Designing a nanobody against a lipocalin-like domain-containing protein

The target is a lipocalin-like domain-containing protein: MKRALLILLTISTIIYASCKKNIDGPGEIYGKWRLTETLNDPGDGSGRYEKVKGPAKYLTLDKAGRFEGDAVPELQTFKVLDSIRLEVTLTTLSKPITYYYKVTATTLVLNPPCFEGCGLKFVRQ

The starting nanobody, numbered sequentially along its chain: QLQLVESGGGLVQAGGSMRLSCAASGFSDDNPVGWHRQAPGKQRELVAKIYSGYTELDDSVKGRFTISRDNTKNTVYLQMNSLKVEDTAVYYCAAIEYYGAGYELYWGQGTQVTVSS

Every structure and outcome here is computed, and none has been confirmed by experiment.

Q: Binder S52 rests against target I97, while binder Y54 contacts target L93, K95 and I97 and hydrogen-bonds to the K95 backbone. What do the CDR2 changes S52→A and Y54→I do?

A: They are expected to reduce affinity, and no reliable binding pose emerges. Losing tyrosine's ring and hydroxyl may matter, but neither change is isolated.

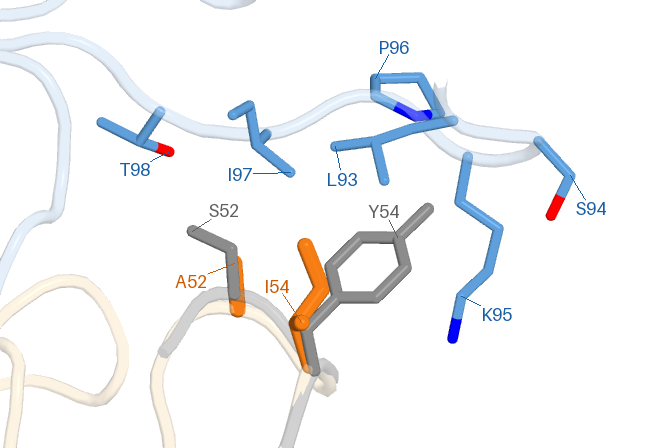
S52→A and Y54→I on the earlier pose near target L93, K95 and I97, with old side chains gray, new ones orange and target residues blue. Only one of the repeated predictions is pictured each time, with dashes for its possible hydrogen bonds; a bond that most other predictions lack is treated as absent in the text.

Q: Binder G53, in CDR2, grazes target K95. How does G53→E fare?

A: It is disfavored by the calculation, and its placement is uncertain. Despite the nearby positive charge, the loop may need glycine's flexibility.

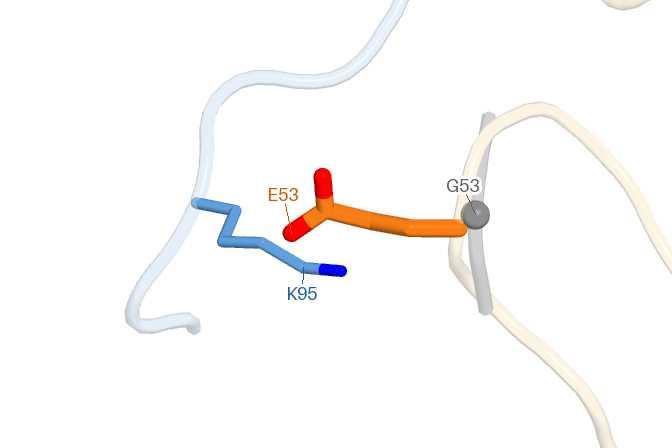
G53→E laid onto the earlier pose beside target K95.

Q: Binder Y51 (CDR2) lies against target P113, and binder I96 (CDR3) against target F115. What follows from Y51→V with I96→V?

A: This design is predicted to bind much more tightly and becomes the current lead. Both valines keep those contacts, and V96 also reaches target E116. Binder P32 gains target C114, and binder Y98 gains target P113 and G117. Smaller side chains may let this target loop settle closer.

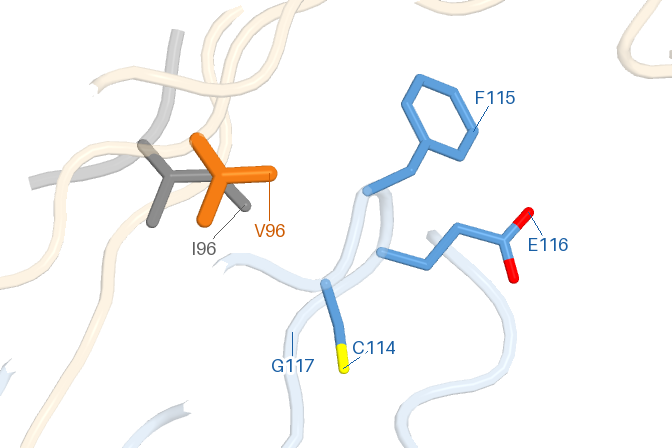
I96→V beside target F115 and E116.

Q: Binder D29 (CDR1) and G53 have no steady target contact in the current lead. What about D29→Y with G53→E?

A: The pair is strongly disfavored by the calculation, leaving no dependable pose. That fits the earlier G53→E result, though D29→Y may contribute.

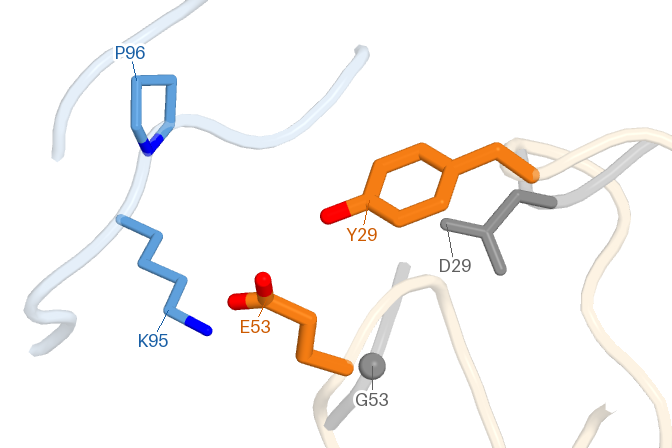
D29→Y and G53→E on the earlier pose, with target K95 and P96.

Q: Binder Y98, in CDR3, touches target Y100, N111, P113 and G117 and hydrogen-bonds to the P112 and C114 backbone. What if Y98→W accompanies G53→E?

A: Predicted binding is far weaker, and the complex is unresolved. Tryptophan may fit tyrosine's site poorly, but G53→E is already suspect.

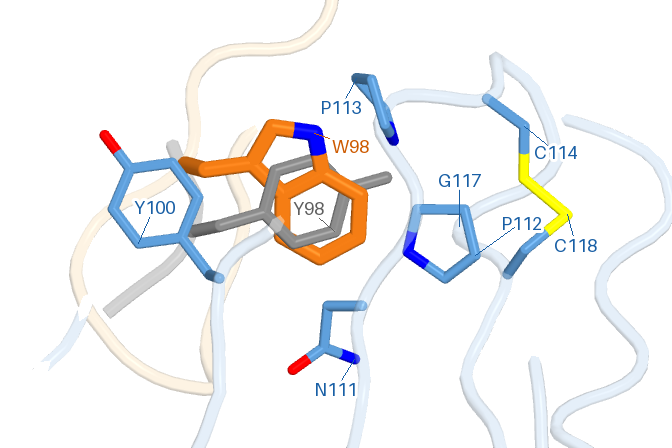
Y98→W among target Y100, P112 and C114.

Q: In CDR3, binder A94 brushes target F115, while binder Y103 contacts target L39, D41 and G117, hydrogen-bonding to D41. How do A94→G and Y103→Q fare?

A: They are expected to reduce affinity sharply. With no trustworthy pose, lost aromatic packing is only a possible explanation.

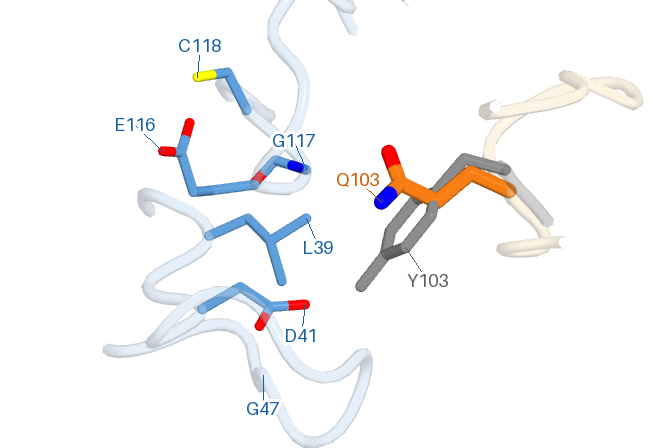
Y103→Q near target L39, D41 and G117.

Q: Binder Y99, in CDR3, skims target I84. What happens when Y99→V joins Y103→R, which replaces the ring beside target D41?

A: The variant is predicted to bind more weakly. Binder V99 has no steady contact. Binder R103 touches target L39, forms a salt bridge with D41 and hydrogen-bonds to the F115 backbone, but binder positions 98 and 103 both lose target G117. New polar contacts may not repay lost packing.

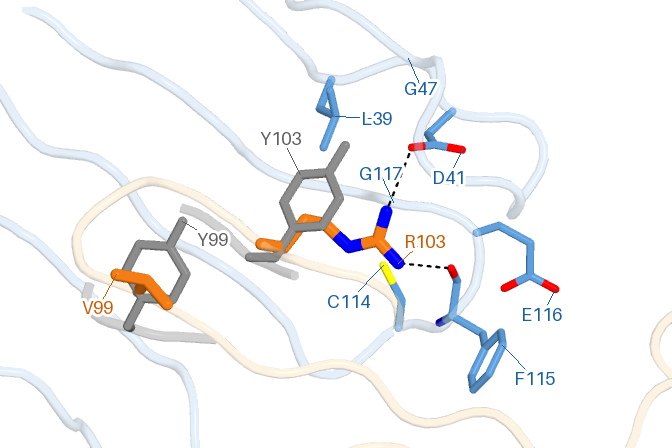
Y99→V and Y103→R, with target L39, D41 and F115.

Q: Binder P32, in CDR1, sits against target P113, C114 and F115, and binder Y98 bonds to that loop's backbone. What do P32→L and Y98→F do?

A: The calculation strongly disfavors them and cannot place the binder reliably. Phenylalanine lacks the hydrogen-bonding hydroxyl, and leucine may crowd the loop.

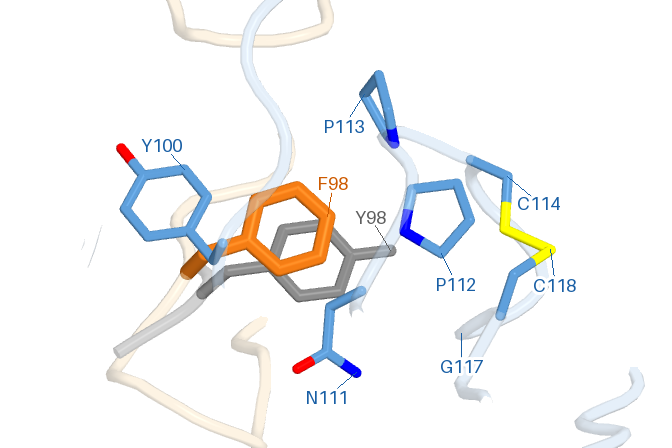
Y98→F beside target P112, P113 and C114.

Q: Binder L105, in CDR3, contacts target G43 and D44. What does L105→K do?

A: It is expected to enhance affinity and joins the current lead. K105 lies against target F115 and hydrogen-bonds to its backbone. Binder K49 gains a salt bridge with target E116, and binder D30 a backbone hydrogen bond to target Y100, though binder Y98 and Y103 shed some packing. Lysine probably suits this acidic neighborhood, offering both a greasy stem and a charged tip.

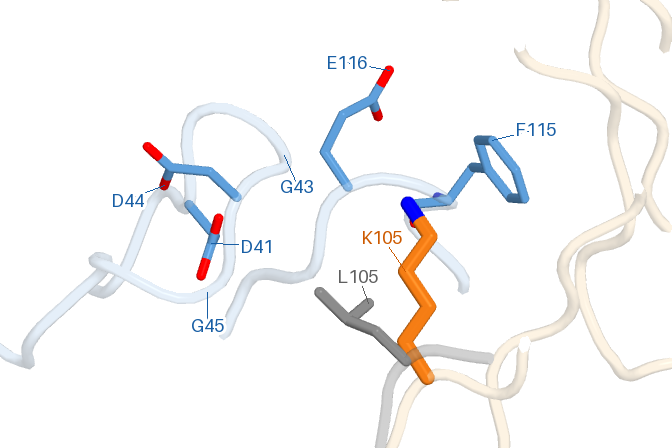
L105→K among target G43, D44 and F115.

Q: Binder G34 (CDR1) lightly touches target F115, and binder V96 presses against it. What comes of G34→M with V96→M?

A: Much weaker binding is predicted, without a credible pose. The longer side chains may take up space that target F115 needs.

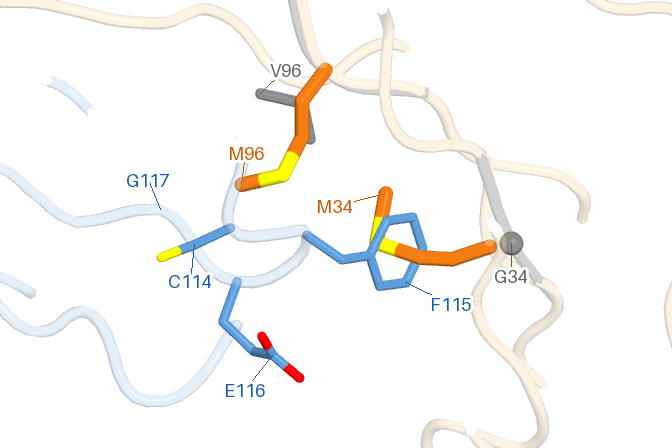
G34→M and V96→M on the earlier pose around target F115.

Q: Binder Y54 now touches target L93 and bonds to the S94 and K95 backbone, while binder Y103 still bonds to target D41. What about Y54→K with Y103→R?

A: The pair is expected to reduce affinity greatly, and its contacts are uncertain. Removing aromatic rings from separate patches may loosen both.

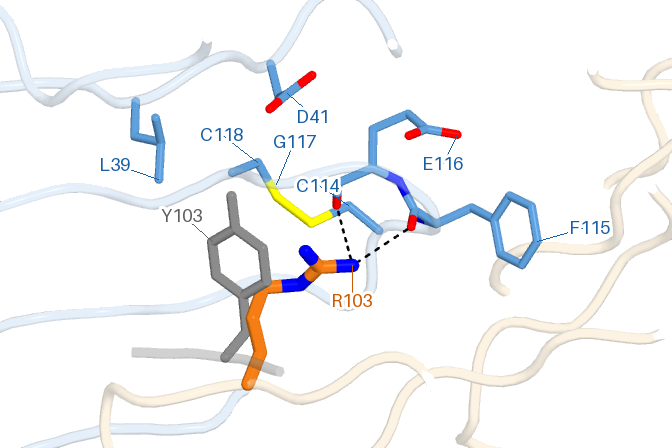
Y103→R near target L39, D41 and G117.

Q: Binder D30 (CDR1) forms a salt bridge with target R85 and hydrogen bonds with T98 and Y100. Binder G102 (CDR3) grazes target N111. How do D30→P and G102→M fare?

A: They are heavily disfavored by the calculation. P30 only brushes target T98, M102 has no steady partner, and binder Y54 loses its hold on target L93, S94 and K95. Proline lacks both aspartate's charge and a backbone NH, which plausibly explains the local losses.

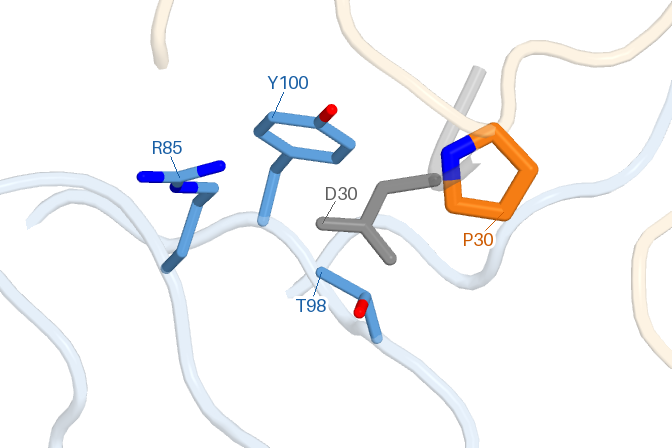
D30→P beside target R85, T98 and Y100.

Q: Binder Y54 and Y98 each hydrogen-bond to target backbone, around K95 and P112 respectively. What follows from Y54→I with Y98→R?

A: The design is predicted to bind far more weakly and has no clear pose. Probably neither replacement reproduces tyrosine's combination of flat packing and hydrogen bonding.

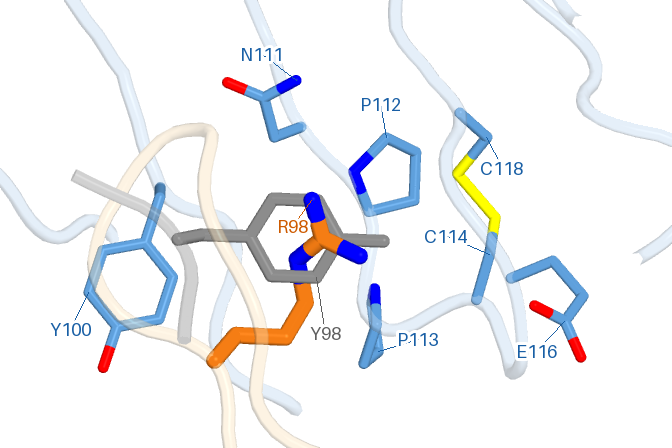
Y98→R among target Y100, P112 and C114.

Q: Binder V33 (CDR1) skims target F115, and binder A101 (CDR3) rests on target K102. What do V33→T and A101→G do?

A: They are expected to enhance affinity, and both enter the current lead. T33 still only skims target F115, while the G101 backbone hydrogen-bonds to target N111. Binder Y103 regains packing against target D41, although binder G100 loses a backbone bond to target K102. Glycine may let CDR3 reseat, but this round cannot separate the changes.

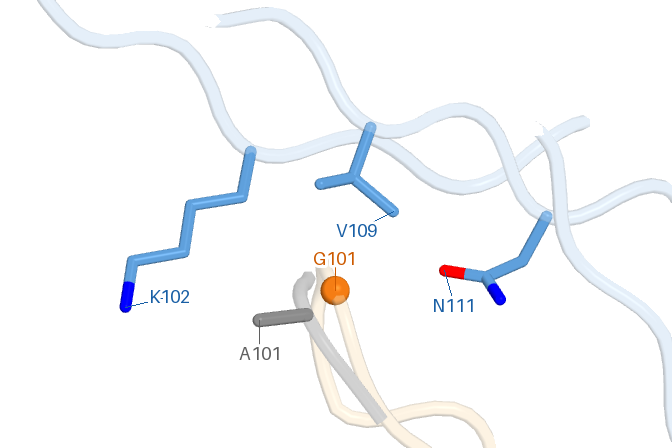
A101→G near target K102, V109 and N111.

Q: Binder D30 pairs with target R85, and binder Y98 now bonds to the backbone of target P112, C114 and C118. What about D30→E with Y98→E?

A: Predicted affinity falls steeply. E30 loses the salt bridge despite keeping its charge, suggesting that length matters. E98 still touches target Y100 and P113 but lacks the backbone bonds.

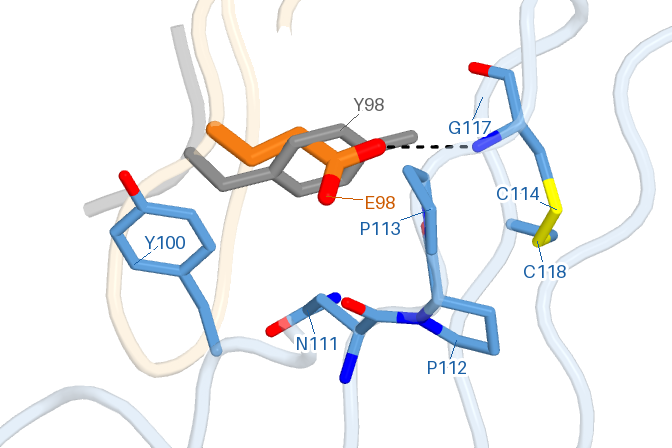
Y98→E beside target Y100, P113 and C118.

Q: Binder Y98 contacts target N111 alongside its backbone partners, and binder G102 grazes the same residue. How do Y98→M and G102→S fare?

A: The calculation strongly disfavors them. S102 gains a backbone hydrogen bond to target N111, but M98 keeps only packing against target Y100 and P113. Binder D30 and Y103 also lose contacts. Packing alone seems insufficient at position 98.

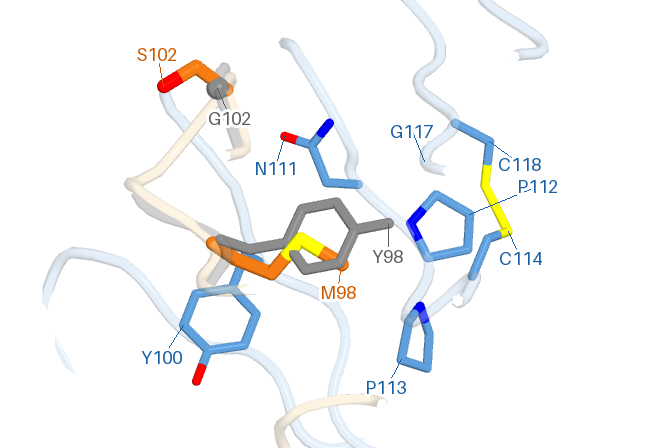
Y98→M and G102→S, with target Y100, N111 and P113.

Q: Binder G101 bonds to target N111, and binder Y103 contacts target L39, D41 and G117. What comes of G101→A with Y103→H?

A: The variant is predicted to bind much more weakly. A101 trades its hydrogen bond for contact with target K102 and V109, and H103 retains only target G117. Histidine may be too short to reach target D41.

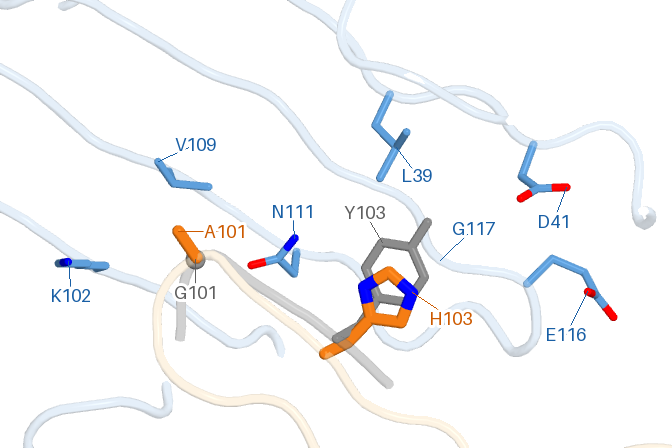
G101→A and Y103→H, with target D41, V109, N111 and G117.

The best design carries V33→T, Y51→V, I96→V, A101→G and L105→K, and is predicted to bind far more tightly than the start, with a confidently modelled interface: QLQLVESGGGLVQAGGSMRLSCAASGFSDDNPTGWHRQAPGKQRELVAKIVSGYTELDDSVKGRFTISRDNTKNTVYLQMNSLKVEDTAVYYCAAVEYYGGGYEKYWGQGTQVTVSS

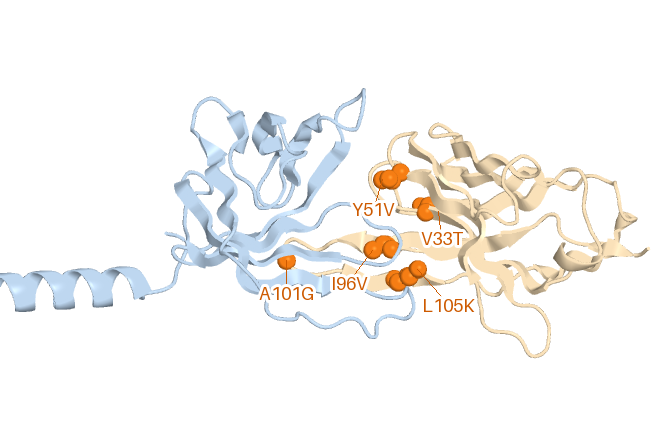
The final complex, with the target pale blue, the binder pale orange and changed side chains as orange spheres.

The predictions favor a binder that cradles the target loop around P113 and F115. Binder P32, H36, L46, K49, A94, V96 and K105 surround target F115, and binder V51 meets target P113. Compact valines at binder positions 51 and 96 are favored together, as are threonine at 33 and glycine at 101. Lysine at 105 is favored on its own.

Around that core, the predictions favor keeping the short, acidic binder D30 against target R85. They also favor tyrosines that both pack and hydrogen-bond: binder Y54 at target L93 to K95, binder Y98 along the backbone of target P112, C114 and C118, and binder Y103 at target L39 and D41. Replacing these residues or adding methionine bulk around target F115 is disfavored, although that evidence comes from paired changes. Glutamate in place of binder G53 is disfavored even alone.